# Design review: a minibinder for a Balneolaceae histidine phosphatase family protein

The binder covers a mixed surface on its target, a histidine phosphatase family protein from Balneolaceae: a helical stretch with exposed hydrophobic side chains, a neighboring group of arginines, and polar loops. Binding effects throughout are estimated from computed structures, and neither has been checked by experiment.

Target sequence: MKKIRLFIARHGQTDYNRRGLLQGRGIDAPLDETGFRQADLLSTYLSGYDTDGLYSSSLVRTWQTAEPLRKAKKMDIVREKDLDEMHFGEFEGKPYLDAARELDNIQKFWKRGDLDVPVPGGESPRQVFDRANAAFHDIVRKFSGTSLVMILHGRLIRILVSEWLGMGLKNMHKIEHQNAGINQLVYDGSFKAVYLNKTDHLVS

Starting binder, 81 residues: VSRADDYDVDELSPEELREMRIEIEGFLRLVEDDFDIDVNAFSEEVRRLIRELRRLYDDGPRRNVHEMIRVYKRFKKLQMQ

The predicted pose of the binder on its target:
Amino acid sequence: MKKIRLFIARHGQTDYNRRGLLQGRGIDAPLDETGFRQADLLSTYLSGYDTDGLYSSSLVRTWQTAEPLRKAKKMDIVREKDLDEMHFGEFEGKPYLDAARELDNIQKFWKRGDLDVPVPGGESPRQVFDRANAAFHDIVRKFSGTSLVMILHGRLIRILVSEWLGMGLKNMHKIEHQNAGINQLVYDGSFKAVYLNKTDHLVS
Amino acid sequence: VSRADDYDVDELSPEELREMRIEIEGFLRLVEDDFDIDVNAFSEEVRRLIRELRRLYDDGPRRNVHEMIRVYKRFKKLQMQ
């Protein structure tokens, strides 16, 4: 199995992030001014590496974050719908403060291993893992290079990485995250972390 | 602003204090661990209030419940602008 260097970054800041509004698969919000600055800083760091494939989800915030790197590398962004964020159902677009108790109750189910319990009107962690992991393996099966960059979402990354590294989905909350934070992994039939949630490229 | 601004913390019943403590605990979990809320997207003043709220909770949520509620009200006011 050829080794693939995998960079997975969370999209840059949106107004939803700044305001503490839930934004899952049902919200197609663009980057804010800070988010565009973060995208430039991300591109500056990643430009120091070869990039053989550049992927985003179908949601605008991910491919906007990838755009500076796309330009620097003169390549295309491949948008993948099955790498979209978790759908937060009834809570899409709501302030987390308004739903804090109910969200906390749902998280308790997940933390004890009830990973098929969905957000009402939305998705469960198991559903998200199944679609995103299948999409990743389909990409890798067709991929001939050795360096992939994927610009994705916070919950999605936590779901994938927790399972890939053997922590288990019930422990996804232990994966740290930040807008435009970078995870570097190596994939050769299994996953190894080089680092998780690198953010020092974001310091002005 | 909503109901968080319309009451005197010192007049809350024991039941109301418990409800607020539970709400604050859930909020801290959501902000710190869950639902992909990135506190770095918030203003420094808001981040300072979240840190103070965590400190009060860790020190003793029952004995600090009144001050925790005051900090939480200030946070909500800033976020509701």
């Amino acid at each position: 199995m050829k080794k693939i260097r995998l960079f997975i970054a969370r999209h840059g800041q949106t107004d939803y992030n700044r305001r503490g509004l839930l934004q899952g698969r049902g919200i197609d919000a663009p980057l804010d001014e800070t988010g565009f600055r973060q995208a430039d800083l991300l591109s500056t760091y990643l430009s120091g590496y070869d990039t053989d494939g550049l992927y985003s989800s179908s949601l605008v915030r991910t491919w906007q974050t990838a755009e500076p790197l796309r330009k620097a590398k003169k390549m295309d962004i491949v948008r993948e719908k099955d790498l979209d964020e978790m759908h937060f159902g009834e809570f899409e677009g709501k302030p987390y403060l308004d739903a804090a108790r109910e969200l906390d109750n749902i998280q308790k189910f997940w933390k004890r291993g009830d990973l098929d319990v969905p957000v009402p009107g939305g998705e469960s962690p198991r559903q998200v893992f199944d679609r995103a992991n299948a999409a990743f393996h389909d990409i890798v099966r067709k991929f001939s290079g050795t360096s992939l960059v994927m610009i994705l979402h916070g919950r999605l990354i936590r779901i994938l990485v927790s399972e890939w590294l053997g922590m288990g989905l019930k422990n996804m909350h232990k994966i740290e995250h930040q807008n435009a934070g970078i995870n570097q992994l190596v994939y050769d039939g299994s996953f190894k972390a080089v680092y998780l949630n690198k953010t020092d490229h974001l310091v002005s | 602003v909503s109901r968080a601004d319309d009451y005197d913390v010192d007049e809350l019943s024991p039941e109301e204090l418990r409800e607020m403590r539970i709400e604050i605990e859930g909020f801290l979990r959501l902000v710190e661990d869950d639902f992909d809320i990135d506190v770095n997207a918030f203003s420094e003043e808001v981040r300072r209030l979240i840190r103070e709220l965590r400190r009060l909770y860790d020190d003793g949520p029952r004995r600090n419940v009144h001050e925790m509620i005051r900090v939480y009200k200030r946070f909500k006011k800033l976020q509701m602008q």

The binder's first helix lies along target residues Tyr96 to Asp104, the following loop reaches toward target Arg155 and Arg158, and its third helix meets target Leu97. Each mutant is compared with the parent sequence, meaning the best design so far. Edited residues always belong to the binder.

## The end of helix 1 and the adjoining loop

The first mutant changes Arg29 to Pro and Asp33 to Glu. Arg29 forms a salt bridge with target Asp104, and the Asp33 backbone hydrogen-bonds to target Arg158. The pair ranks far worse, with no reliable placement on the target. Proline removes the bridge and probably distorts the helix, though Glu33 may contribute.

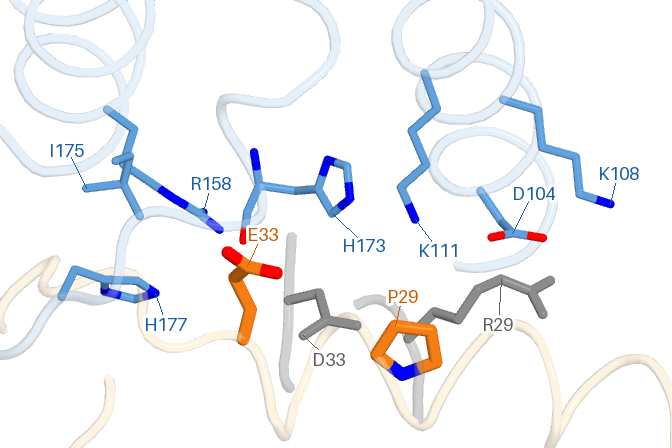
Arg29 to Pro and Asp33 to Glu near target Asp104 and Arg158, with old side chains gray, new ones orange and target residues blue. Only one of the repeated predictions is pictured each time, with dashes for its possible hydrogen bonds; some don't hold up in repeat predictions, and the text doesn't count them.

Next come Ile37 to Val, Asp38 to Lys and Lys76 to Arg. Ile37 rests on target Tyr96, Asp38 hydrogen-bonds to the backbone of target Asn179, and Lys76 grazes target Leu97. This mutant ranks much lower, and its pose is uncertain. Charge reversal at position 38 is a plausible cause, but is not tested alone.

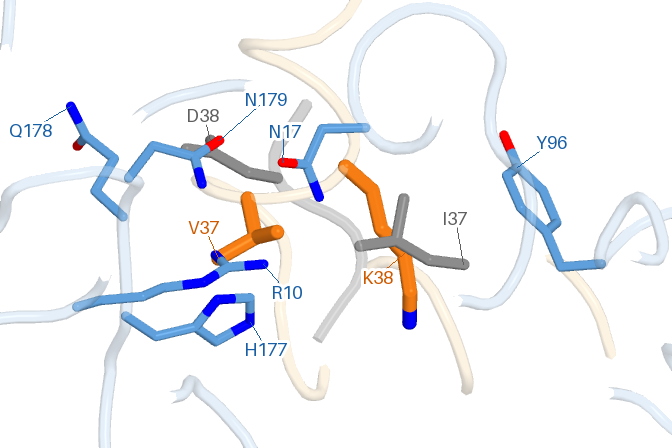
Ile37 to Val and Asp38 to Lys beside target Arg10, Tyr96 and Asn179.

Ala41 to Gly removes a methyl group that sits against target Gln13 and Asn17. The mutant ranks worse and lacks a dependable bound model. Lost packing and a looser loop could both explain this.

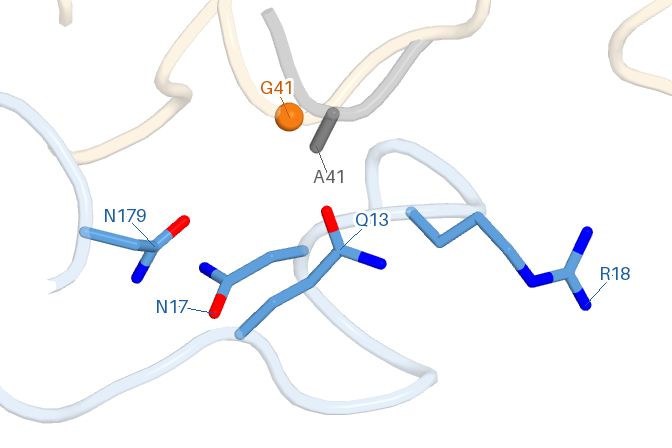
Ala41 to Gly beside target Gln13 and Asn17.

Asp33 to Trp and Asp38 to Ser replace the aspartates that hydrogen-bond to target Arg158 and Asn179, respectively. A far weaker binder is expected, and its contacts cannot be assigned. Added bulk, or less negative charge near a basic surface, may be responsible.

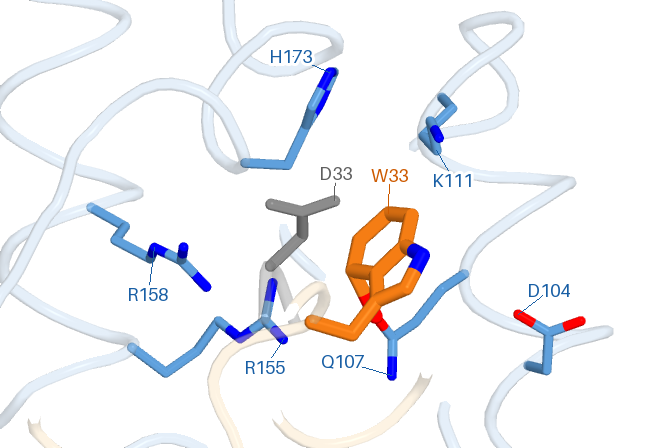
Asp33 to Trp near target Lys111, Arg158 and His173.

Asp34 to Gly removes a side chain that hydrogen-bonds to target Gln107 and pairs with target Lys111, while lying near the like charge of target Asp104. The mutant ranks better and becomes the parent sequence. The Gly34 backbone hydrogen-bonds to target Arg158, and binder Asp33 now pairs with Lys111, although binder Val31 leaves target Tyr96. Glycine probably relieves repulsion and eases the turn out of the helix.

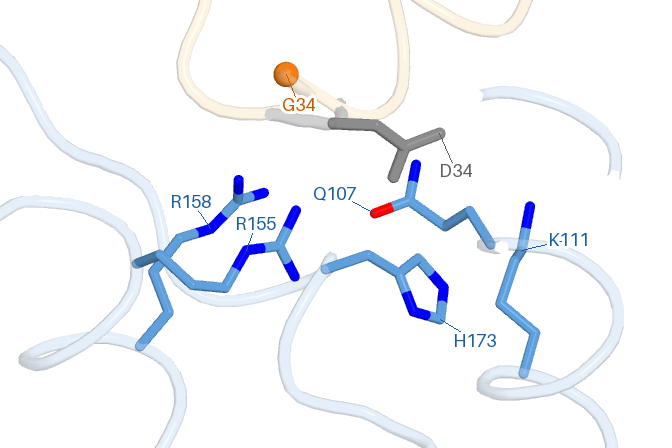
Asp34 to Gly among target Gln107, Lys111 and Arg158.

## The flanks of the loop

Leu30 to Ser is paired with Phe42 to Gln. Leu30 lies against target Ala100 and Leu103, and Phe42 against target Arg18, Gly20 and Tyr96. The result ranks far lower, without a trustworthy pose. Two polar replacements likely sacrifice hydrophobic packing, in unknown proportions.

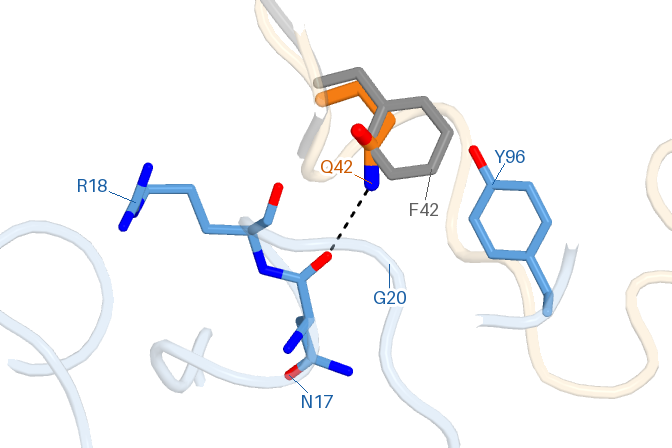
Phe42 to Gln near target Arg18, Gly20 and Tyr96.

Arg29 to Lys and Asn40 to Tyr alter a salt bridge to target Asp104 and a hydrogen bond to target Gln178. Together they rank much worse, leaving the binder's position unresolved. Lysine keeps the charge with shorter reach, and tyrosine may crowd the loop, so either could matter.

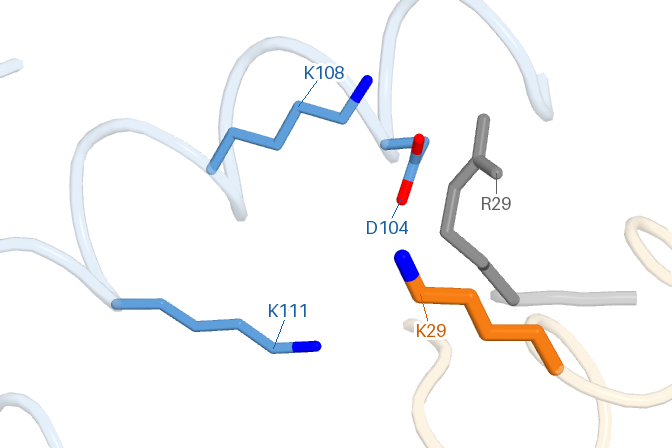
Arg29 to Lys beside target Asp104 and Lys108.

## The center of the loop

One mutant combines Glu23 to Phe, Phe35 to Tyr and Ala41 to Gly. Glu23 only brushes target Arg101, Phe35 nestles among target Leu22, Phe88, Leu103, Gln107 and Trp110, and Ala41 meets target Gln13 and Asn17. It ranks far worse, and no convincing complex emerges. Gly41 was already unfavorable alone, and a hydroxyl in the largely nonpolar pocket may add to the cost.

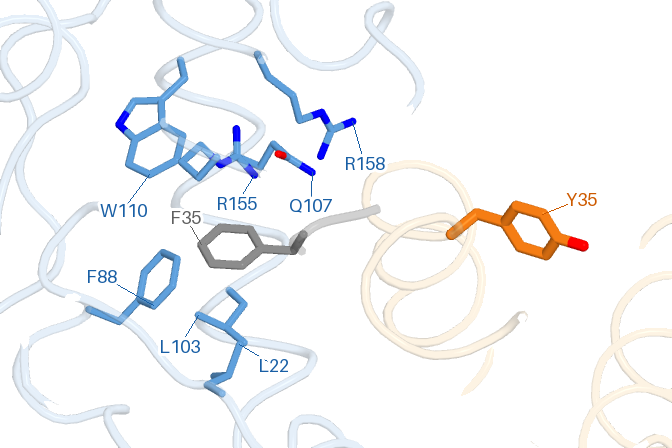
Phe35 to Tyr among target Phe88, Leu103 and Trp110.

Gly34 to Asp restores the original residue where the backbone meets target Arg158, while Phe35 to Asn replaces the ring in the pocket. This is expected to be a much weaker binder, with no well-defined pose. The reversal presumably surrenders the earlier gain, and a small amide is unlikely to replace aromatic packing.

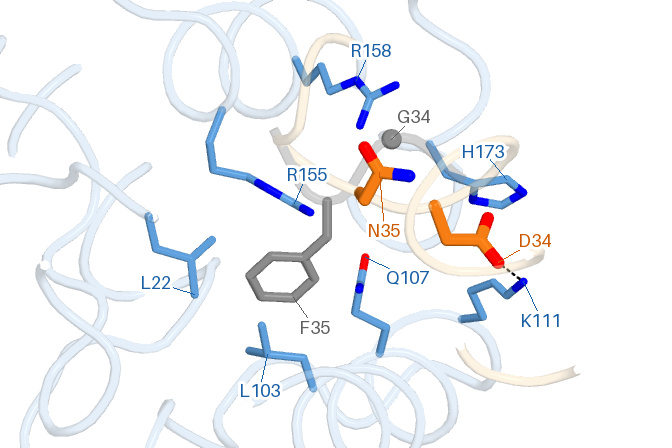
Gly34 to Asp and Phe35 to Asn near target Leu103, Gln107 and Arg158.

Asp33 to Gln accompanies Phe35 to Thr. Asp33 contacts target Lys111, Arg158 and His173, and Phe35 fills its pocket. The mutant ranks far lower and cannot be placed reliably. Neutralizing a salt bridge and underfilling the pocket are both plausible costs.

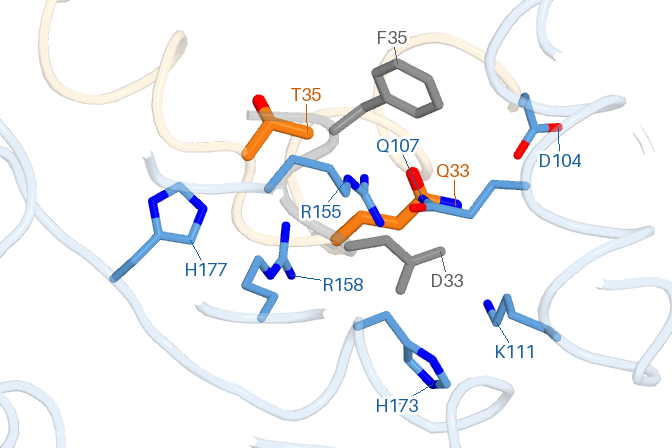
Asp33 to Gln and Phe35 to Thr near target Gln107, Lys111 and His173.

Phe27 to Ile and Phe35 to Ser exchange two rings, one on target Tyr96 and Leu97, the other beside target Phe88 and Trp110. They rank much worse, and the bound arrangement is unclear. Lost aromatic surface is the likely reason, though neither edit is isolated.

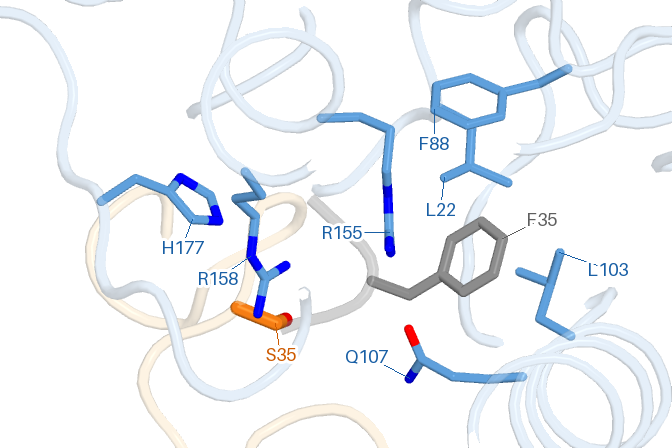
Phe35 to Ser beside target Leu22, Phe88 and Leu103.

Asp36 to His replaces a carboxylate that forms salt bridges with target Arg155 and Arg158, close to target Glu85. The mutant ranks lower. Histidine instead touches target Leu22, Gln23 and Phe88 and hydrogen-bonds to the Gln23 backbone. These contacts apparently do not make up for the lost pairing with both arginines.

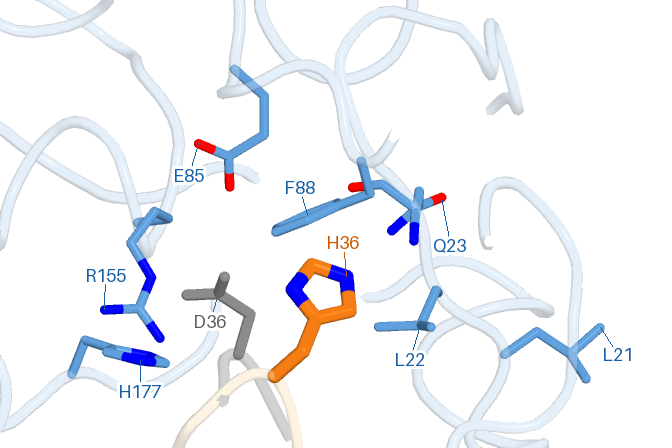
Asp36 to His among target Gln23, Phe88 and Arg155.

## The helices facing target Leu97

Glu23 to Leu comes with Phe75 to Ile. Glu23 makes marginal contact with target Arg101, while Phe75 leans on target Tyr96 and Leu97. This mutant ranks far better, and both edits enter the parent sequence. Leu23 lies against target Ala100 and Arg101, and Ile75 keeps the Leu97 contact. Binder Ile22 and Leu30 gain packing on target Arg101 and Asp104, respectively. Target Tyr96 loses binder Phe27 and Phe42 but gains a hydrogen bond with the binder's Phe35 backbone. Leucine plausibly suits the alanine methyl and arginine's aliphatic stem, while the smaller Ile75 may let the helices settle. Their contributions cannot be separated.

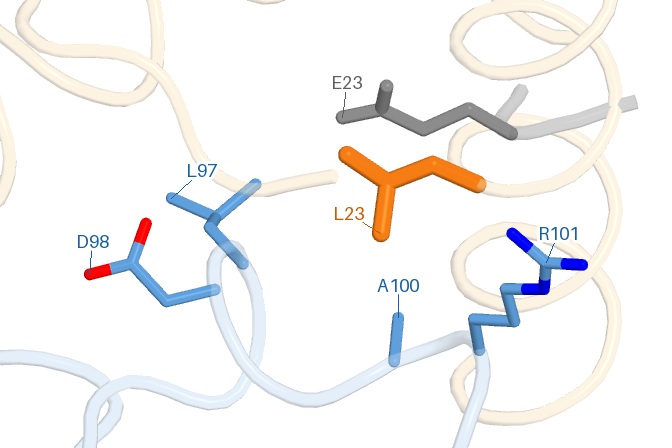
Glu23 to Leu beside target Ala100 and Arg101.

The next edits are Arg3 to Leu, Phe27 to Tyr and Lys76 to Tyr. Arg3 has no consistent target contact, Phe27 and Lys76 both touch target Leu97, and Lys76 also pairs with target Asp98. The combination ranks higher and becomes the parent sequence. On the target, Leu3 reaches Leu97 and Asp98, Tyr27 spans Tyr96, Leu97 and Ala100, and Tyr76 stays on Leu97. The backbones of binder Gln79 and Met80 gain hydrogen bonds to target Arg19. Broader nonpolar coverage around Leu97 may outweigh the lost salt bridge, but the gain belongs to the set.

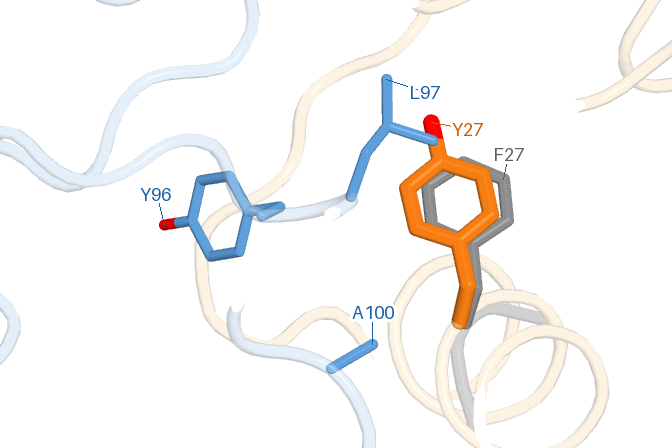
Phe27 to Tyr beside target Tyr96, Leu97 and Ala100.

## The loop and helix 3

Asp36 to Arg, Ala41 to Thr and Gln79 to Glu come together. Asp36 pairs with target Arg155 and Arg158, Ala41 touches target Gln13 and Asn17, and Gln79 hydrogen-bonds with target Arg18 and Arg19. A much weaker binder is expected, and the modeled placement is doubtful. Arginine facing two arginines probably causes repulsion, though the other edits may also cost something.

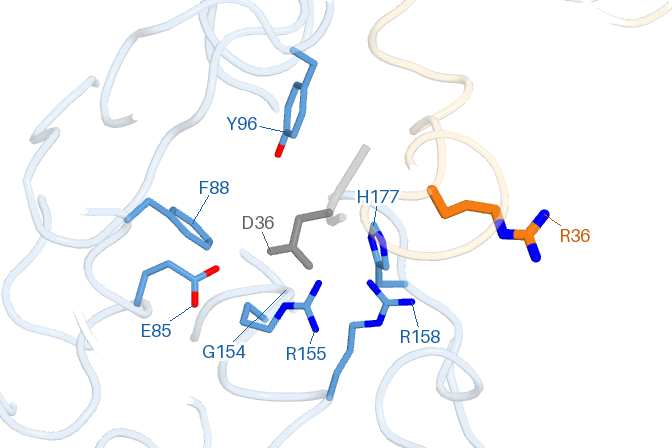
Asp36 to Arg near target Glu85, Arg155 and Arg158.

Another mutant carries Leu30 to Ile, Phe35 to Tyr and Ile75 to Arg. Leu30 contacts target Ala100, Leu103 and Asp104, Phe35 occupies its pocket, and Ile75 touches target Leu97. It ranks far worse, with no credible pose to inspect. Beta branching in a helix, a buried hydroxyl and a charge against leucine are all possible penalties.

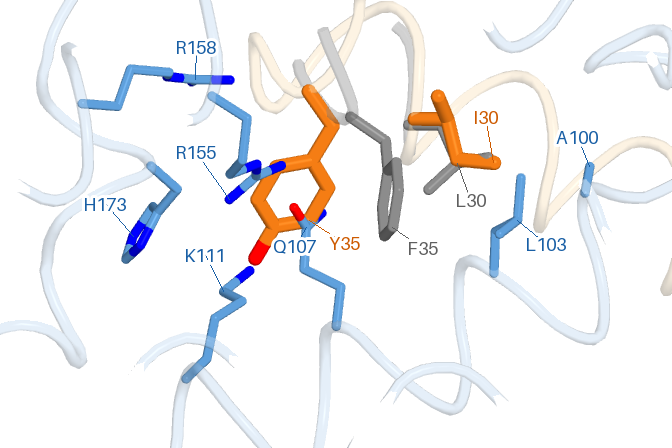
Leu30 to Ile and Phe35 to Tyr near target Ala100, Leu103 and Gln107.

Leu30 to Tyr, Phe35 to Ala and Tyr76 to Trp alter residues resting on target Ala100, Trp110 and Leu97, respectively. This mutant ranks much lower. Tyr30 shifts to target Tyr96 and Gln107, Ala35 makes only a backbone hydrogen bond to target His177, and Trp76 keeps Leu97 while hydrogen-bonding to target Asp98. Binder Asp36 loses its salt bridge to target Arg158. That loss and the vacated pocket likely outweigh the new contacts.

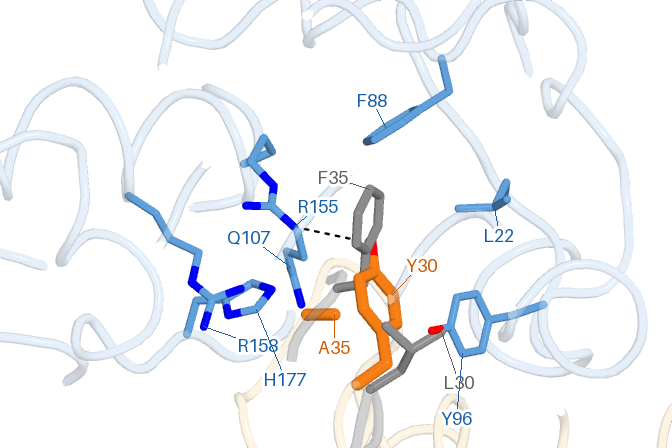
Leu30 to Tyr and Phe35 to Ala among target Tyr96, Gln107 and His177.

## The whole interface

The best design carries Arg3 to Leu, Glu23 to Leu, Phe27 to Tyr, Asp34 to Gly, Phe75 to Ile and Lys76 to Tyr. It ranks far better than the start, and its interface is predicted with confidence.

Final binder: VSLADDYDVDELSPEELREMRILIEGYLRLVEDGFDIDVNAFSEEVRRLIRELRRLYDDGPRRNVHEMIRVYKRIYKLQMQ

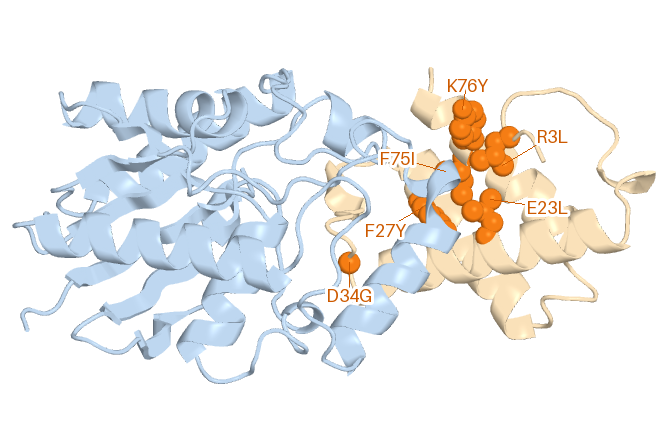
The final complex, with the target pale blue, the binder pale orange and side chains that differ from the start as orange spheres.

The predictions favor hydrophobic coverage of the target from Tyr96 to Leu103, supplied by binder Leu3, Leu23, Tyr27, Leu30, Ile75 and Tyr76. They also favor phenylalanine at binder position 35, beside target Phe88 and Trp110. Every mutant replacing it ranks far lower, although each carries other edits.

Single edits give the clearest guidance in the binder loop: glycine at 34 for the turn, aspartate at 36 facing target Arg155 and Arg158, and alanine over glycine at 41. Combined edits argue more tentatively against proline in helix 1, positive charge at 36 or 38, and polar replacements at 30, 35 or 42.